# Designing an antibody against a transposase helix-turn-helix domain

A tyrosine on one of the target's helices sits at the heart of this site, surrounded by the antibody's VH side chains. The target is a transposase IS30-like HTH domain-containing protein from Eubacteriales, and the binder is an antibody Fv.

Target sequence: MSKRHLMLKDRMELERLYGKGFGAAEIATKLKVHRSTVYNELKRGDTGEMDENGRFGYSAELAQQRLLENYRQRRTARA

Starting design: VH: QVQLVQSGAEVKKPGSSVKVSCKASGYTFIDYVIHWVRQAPGQGLEWMGEILPRAGMIDYNQRFKGRVTITADESTSTAYMELSSLRSEDTAVYYCARGLEDAPLVLAIWGQGTLVTVSS VL: DIVMTQTPLSLSVTPGQPASISCRSSQSLVDSNGDTYLHWYLQKPGQSPQLLIYEVSNRYSGVPDRFSGSGSGTDFTLKISRVEAEDVGVYYCMQTNEGPDTFGQGTKLEIK

That tyrosine is target Tyr39, with numbering sequential along each chain. All structures and outcomes here come from computation, not from measurement. Each design is made from the best design so far and compared with it.

## The two flanks of the site

What happens on changing VH Arg54 to Gln and VL Tyr37 to Arg? Arg54 forms a salt bridge with target Asp46 and lies against Phe56. Tyr37 rests on target His34 and hydrogen-bonds to Ser36.

Result: Predicted binding is greatly reduced, and no reliable pose emerges. Both flanks are altered at once, so neither replacement can be blamed alone.

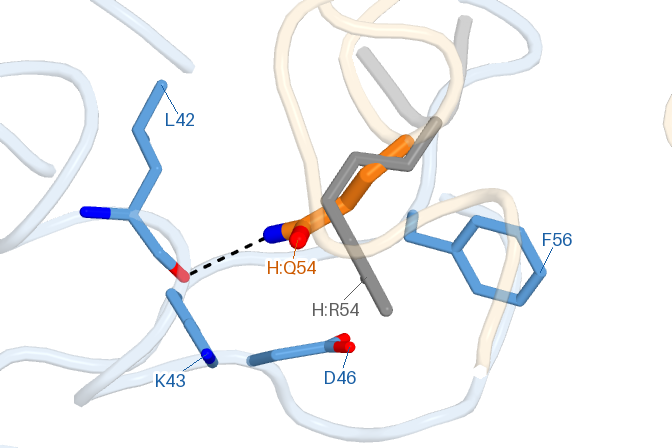
VH Arg54 to Gln, with the old side chain gray, the new one orange, and target Leu42, Lys43, Asp46 and Phe56 blue. Only one of the repeated predictions is pictured each time, with dashes for its possible hydrogen bonds; the text counts only contacts that most of the models share.

What about changing only VL Tyr37 to Thr, replacing the ring beside target His34 and Ser36?

Result: This design is predicted to bind worse, and its pose is uncertain. Threonine keeps a hydroxyl but is probably too short to reach the same partners.

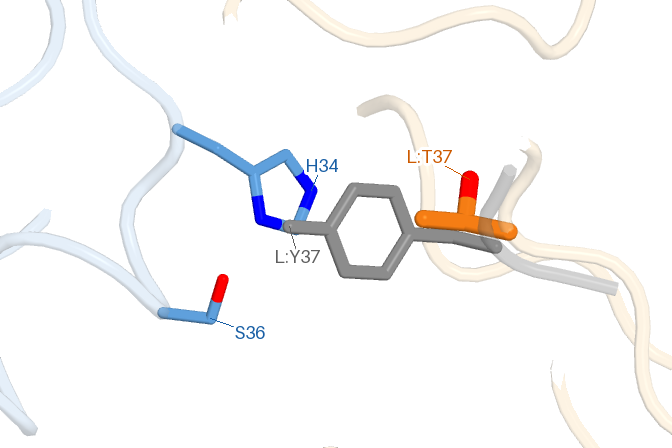
VL Tyr37 to Thr, beside target His34 and Ser36.

What follows from changing VH Arg54 to His and VL Asp35 to Tyr? The old residues form salt bridges with target Asp46 and Lys3, respectively.

Result: The pair is predicted to weaken binding sharply, leaving no dependable pose. Lost charge pairing is a plausible cause, though the two effects cannot be separated.

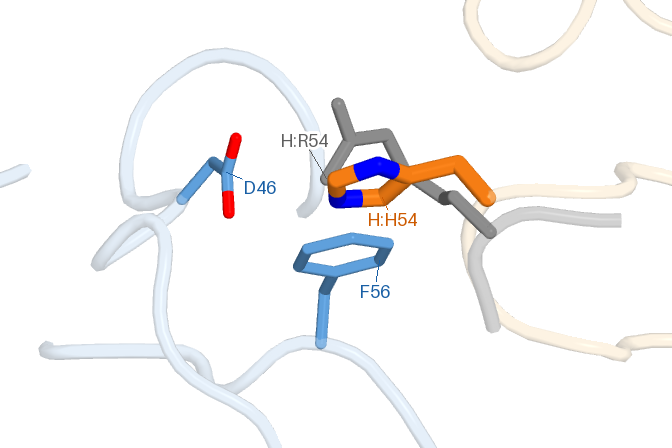
VH Arg54 to His, near target Asp46 and Phe56.

How does changing VL Ser32 to Ile fare? The serine only grazes target Arg4 and Lys32.

Result: Predicted binding is improved, and Ile32 is carried forward. It lies against target Arg4, probably covering the hydrocarbon part of that side chain. This apparently outweighs losing the salt bridge between VL Asp35 and target Lys3.

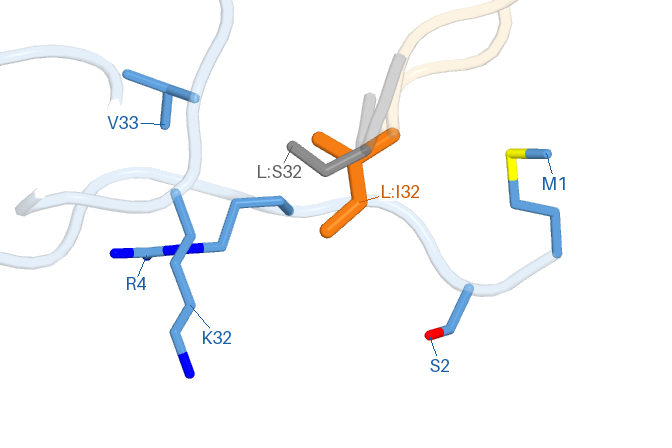
VL Ser32 to Ile, near target Arg4, Lys32 and Val33.

What if VL Ile32 returns to Ser, together with VL Thr96 to His? Ile32 touches target Arg4, while the Thr96 backbone hydrogen-bonds to target His34.

Result: Predicted binding is reduced. His96 keeps the backbone bond, Ser32 bonds to the backbone of target Lys32, and VL Asn33 gains a bond to target Thr37. These additions may not repay the lost isoleucine packing, though His96 could also contribute.

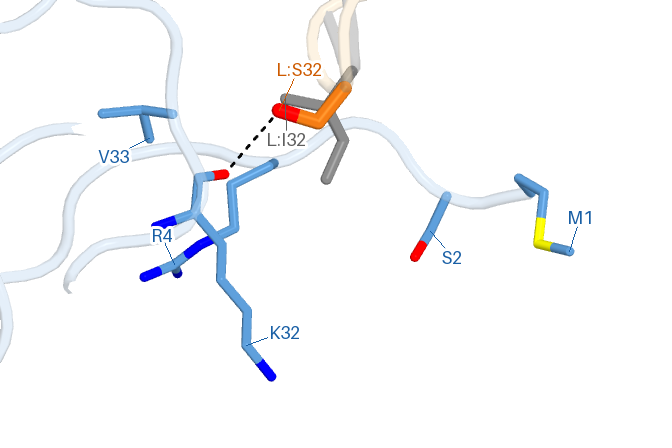
VL Ile32 to Ser, near target Arg4, Lys32 and Val33.

## The face bearing target Tyr39 and Arg35

What does changing VH Leu52 to Asn do, where the leucine leans on target Tyr39?

Result: The design is predicted to bind worse. Asn52 still meets Tyr39, but a polar amide probably suits the ring less well. Elsewhere, VH Ala55 loses its backbone hydrogen bond to target Arg55, while VL Ile32 gains contact with target Lys32.

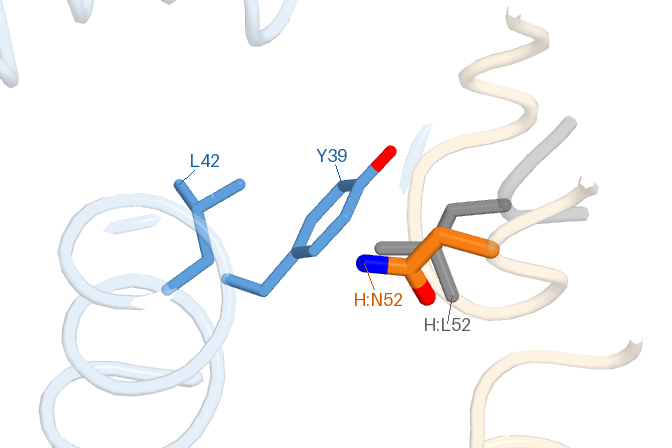
VH Leu52 to Asn, beside target Tyr39 and Leu42.

What comes of changing VL Gly99 to Val? The glycine scarcely reaches target Arg35.

Result: The replacement is predicted to strengthen binding and joins Ile32 in the best design so far. Valine sits against target Ala25 and Arg35, probably filling space that glycine leaves empty.

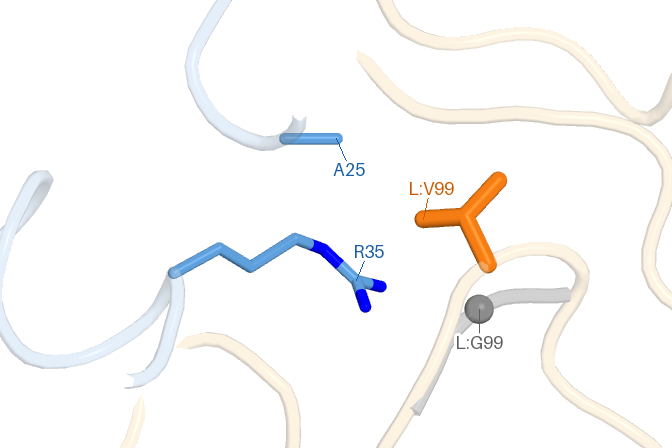
VL Gly99 to Val, beside target Ala25 and Arg35.

## The target's N-terminal loop and His34 region

How does the design respond to VL Asn33 to Gln? The asparagine touches target Lys3 and Arg4 and hydrogen-bonds to the Arg4 backbone.

Result: Predicted binding is essentially unchanged, so Asn33 stays. The longer amide keeps the Arg4 bond and trades contact with Lys3 for packing and a hydrogen bond at target Thr37, apparently an even exchange.

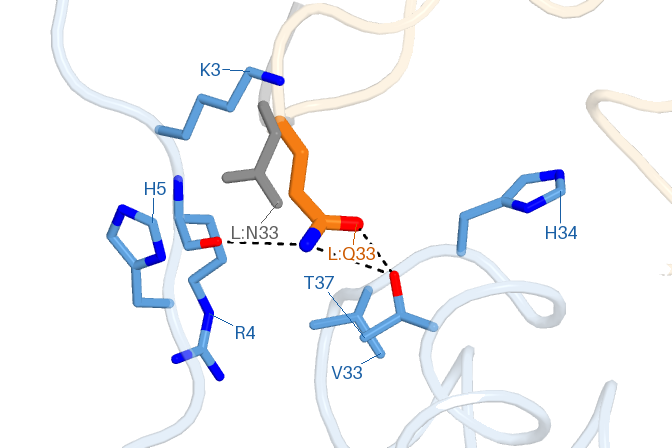
VL Asn33 to Gln, among target Lys3, Arg4 and Thr37.

And VL Asn33 to Asp, which puts a negative charge where the amide meets target Lys3 and Arg4?

Result: This design is predicted to bind about equally well and is not kept. Aspartate touches target Lys3 and Val33 and hydrogen-bonds to Thr37 and the His34 backbone. VL Ile32 also reaches target Lys32 and Val33. The region seems to accept alternative polar arrangements.

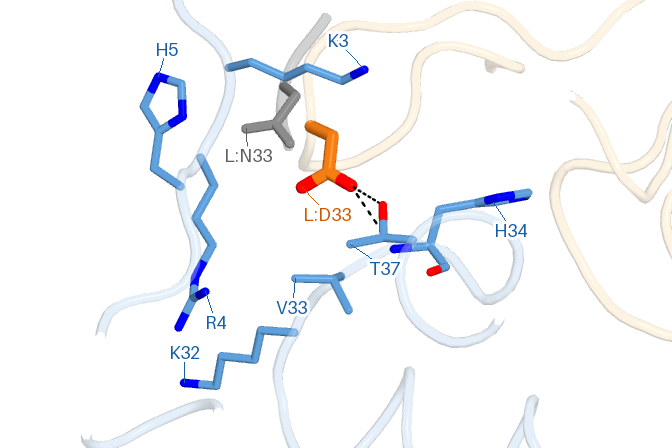
VL Asn33 to Asp, among target Lys3, Val33, His34 and Thr37.

What is the effect of VH Leu105 to Glu? In the best design so far, this leucine lies against target Arg35 and Tyr39.

Result: Predicted binding is greatly reduced, and the complex cannot be placed with confidence. Despite the nearby arginine, glutamate probably pays heavily for burying its charge in place of a hydrophobic side chain.

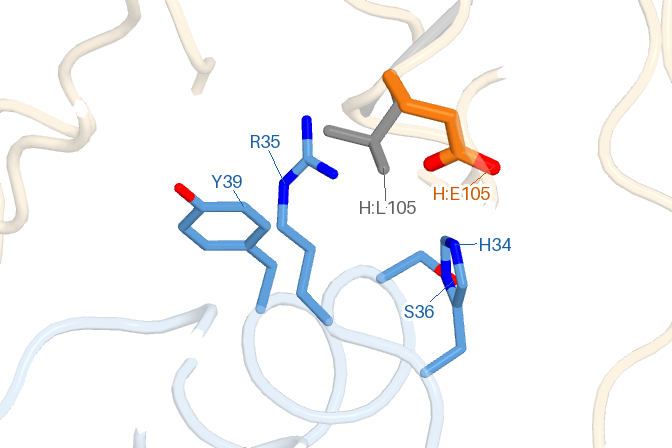
VH Leu105 to Glu, overlaid on the earlier design's pose, with target Arg35, Ser36 and Tyr39.

How does VL Asn33 to Tyr fare, given the asparagine's contact with target Lys3 and bond to the Arg4 backbone?

Result: The replacement is predicted to weaken binding. Tyrosine touches target Arg4 and Val33 but makes no hydrogen bond. Asn, Gln and Asp all bond to the target backbone here, suggesting that this matters more than bulk.

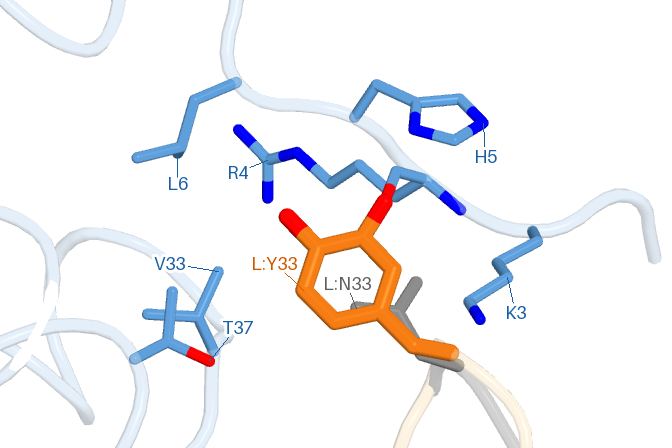
VL Asn33 to Tyr, among target Lys3, Arg4 and Val33.

What happens with VL Glu98 to Gly plus VL Val99 to Tyr? Glu98 just brushes target Arg35, while Val99 fits against Ala25 and Arg35.

Result: The design is predicted to bind far worse. Gly98 has no consistent target contact, and Tyr99 keeps only Ala25. The ring may be too large, or glycine may loosen the loop; the pair does not distinguish these explanations.

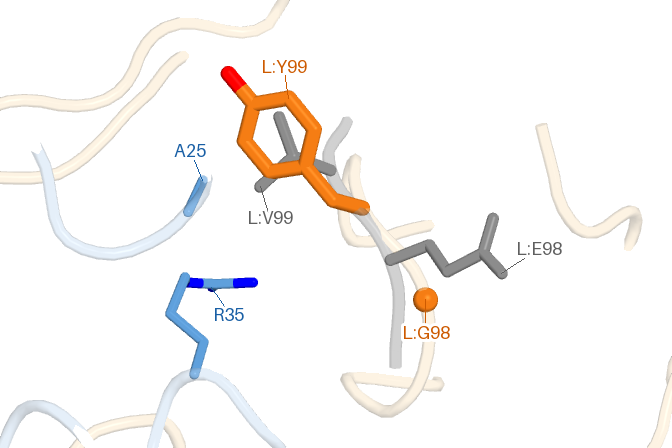
VL Glu98 to Gly and Val99 to Tyr, near target Ala25 and Arg35.

What about VL Tyr37 to Phe with VL Thr96 to Val? Tyr37 contacts target His34 and hydrogen-bonds to Ser36, and the Thr96 backbone bonds to His34.

Result: Predicted binding is about unchanged, and neither replacement is kept. The ring contact and backbone bond survive, while the Ser36 bond and VL Asp31's contact with target His34 disappear. Alongside the Thr37 design, this suggests that the ring matters more than its hydroxyl.

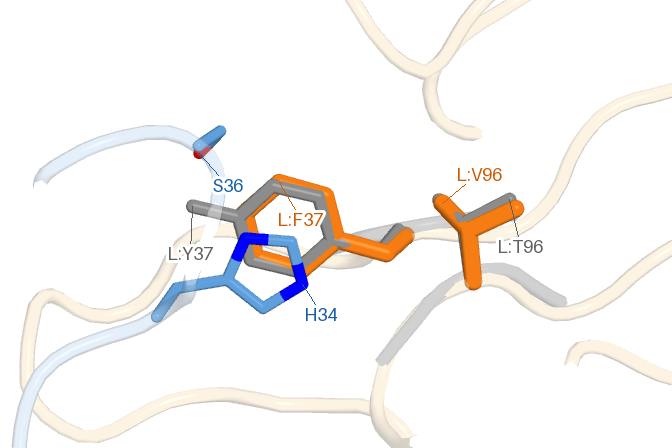
VL Tyr37 to Phe and Thr96 to Val, beside target His34 and Ser36.

## The surface facing VH

What follows from changing VH Ala55 to His and VH Gly56 to Ile? Ala55 touches target Tyr18 and bonds through its backbone to target Arg55, which Gly56 only skims.

Result: Predicted binding is improved, and both replacements are carried forward. His55 nestles among target Tyr18, Leu42 and Phe56 and hydrogen-bonds to Asp46, while Ile56 lies along target Arg55. Fuller packing probably helps, but neither replacement can take sole credit.

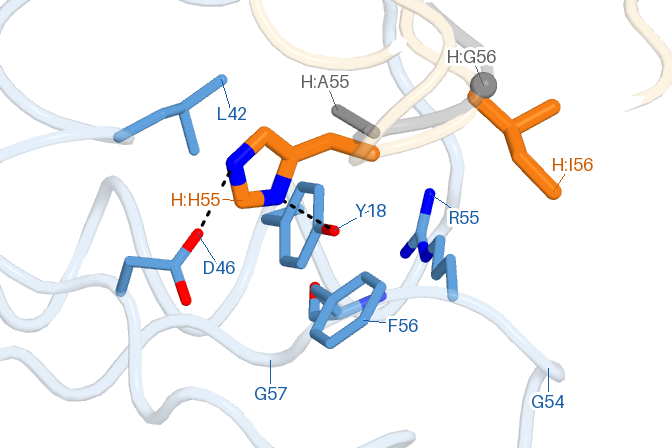
VH Ala55 to His and Gly56 to Ile, among target Tyr18, Leu42, Asp46, Arg55 and Phe56.

How does VH His55 to Leu fare alongside VL Ile32 to Ser? His55 occupies that pocket and bonds to target Asp46, and Ile32 touches target Arg4.

Result: Predicted binding is reduced. Leucine keeps the pocket contacts without the Asp46 bond, and serine only grazes target Ser2 and Lys3. VH Arg54 loses its backbone bond to target Phe56, while VH Asp102 gains one to target Asn40. Losing Ile32 probably contributes, so the value of histidine's bond remains uncertain.

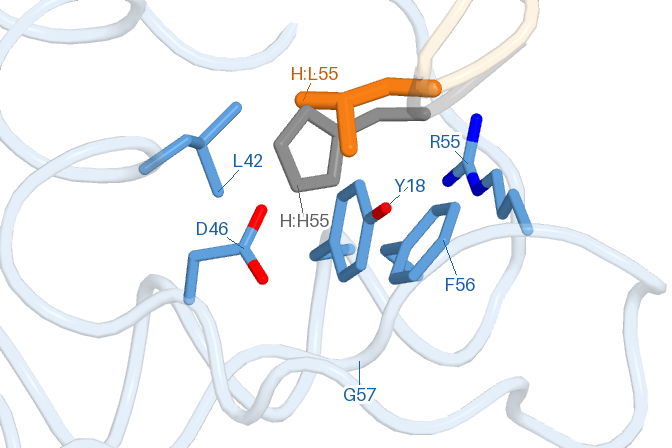
VH His55 to Leu, among target Tyr18, Leu42, Asp46 and Phe56.

What does changing VH Val33 to Met do, where the valine adjoins target Tyr39?

Result: This design is predicted to bind worse. Methionine still touches Tyr39, and VH Asp59 gains a hydrogen bond to it, so the contacts do not explain the decline.

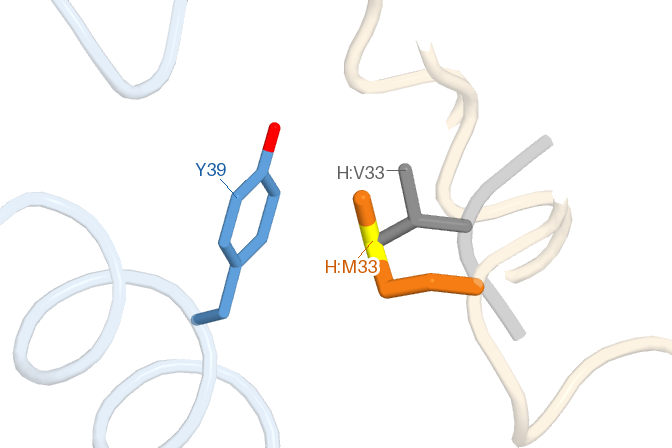
VH Val33 to Met, beside target Tyr39.

What comes of VH Asp59 to Asn? Initially paired with target Arg35, the aspartate now touches target Gly23 and Ala25 and hydrogen-bonds to the backbone of Ala24 and Ala25.

Result: Predicted binding is roughly unchanged, so Asp59 stays. Asparagine bonds to target Tyr39 instead, and VL Val99 loses contact with target Ala25. A negative charge seems dispensable here.

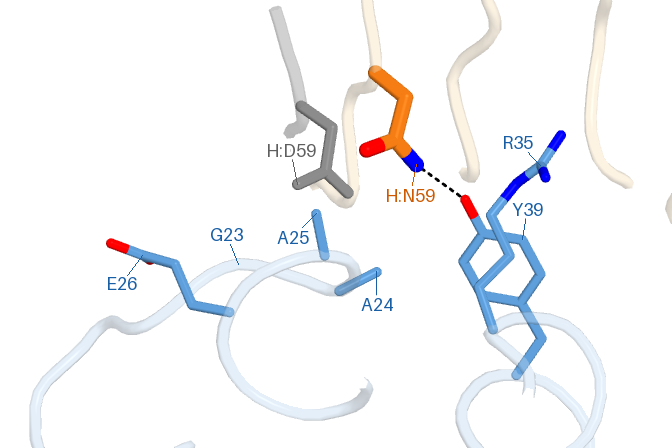
VH Asp59 to Asn, near target Gly23, Ala24, Ala25 and Tyr39.

## The whole interface

The best design overall combines VL Ser32 to Ile, VL Gly99 to Val, VH Ala55 to His and VH Gly56 to Ile. It is predicted to bind far better than the start, with a confidently modelled interface.

Final design: VH: QVQLVQSGAEVKKPGSSVKVSCKASGYTFIDYVIHWVRQAPGQGLEWMGEILPRHIMIDYNQRFKGRVTITADESTSTAYMELSSLRSEDTAVYYCARGLEDAPLVLAIWGQGTLVTVSS VL: DIVMTQTPLSLSVTPGQPASISCRSSQSLVDINGDTYLHWYLQKPGQSPQLLIYEVSNRYSGVPDRFSGSGSGTDFTLKISRVEAEDVGVYYCMQTNEVPDTFGQGTKLEIK

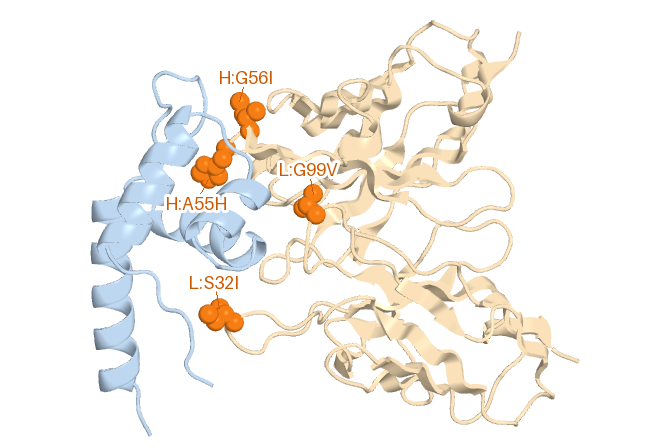
The final complex, with the target pale blue, the binder pale orange, and side chains that differ from the start as orange spheres.

The predictions favor a hydrophobic surround for target Tyr39, supplied by VH Val33, Leu52 and Leu105, and an aromatic ring at VL position 37 against target His34. They also favor branched hydrophobic residues at VL positions 32 and 99, and the VH His55 and Ile56 pair around target Tyr18 and Arg55. VL position 33 suits an amide or small acid that can bond to the target backbone.

Salt bridges complete the modelled interface: VH Arg54 with target Asp46, VH Asp102 with target Lys43, and VH Glu50 and VL Asp101 with target Arg35. None of these is tested in isolation.

The predictions argue against polar or charged replacements for the leucines at Tyr39, methionine at VH position 33, tyrosine at VL position 33, and losing the ring at VL position 37. Replacing VH Arg54 or placing a large ring at VL position 99 also looks risky, though that evidence comes only from paired replacements.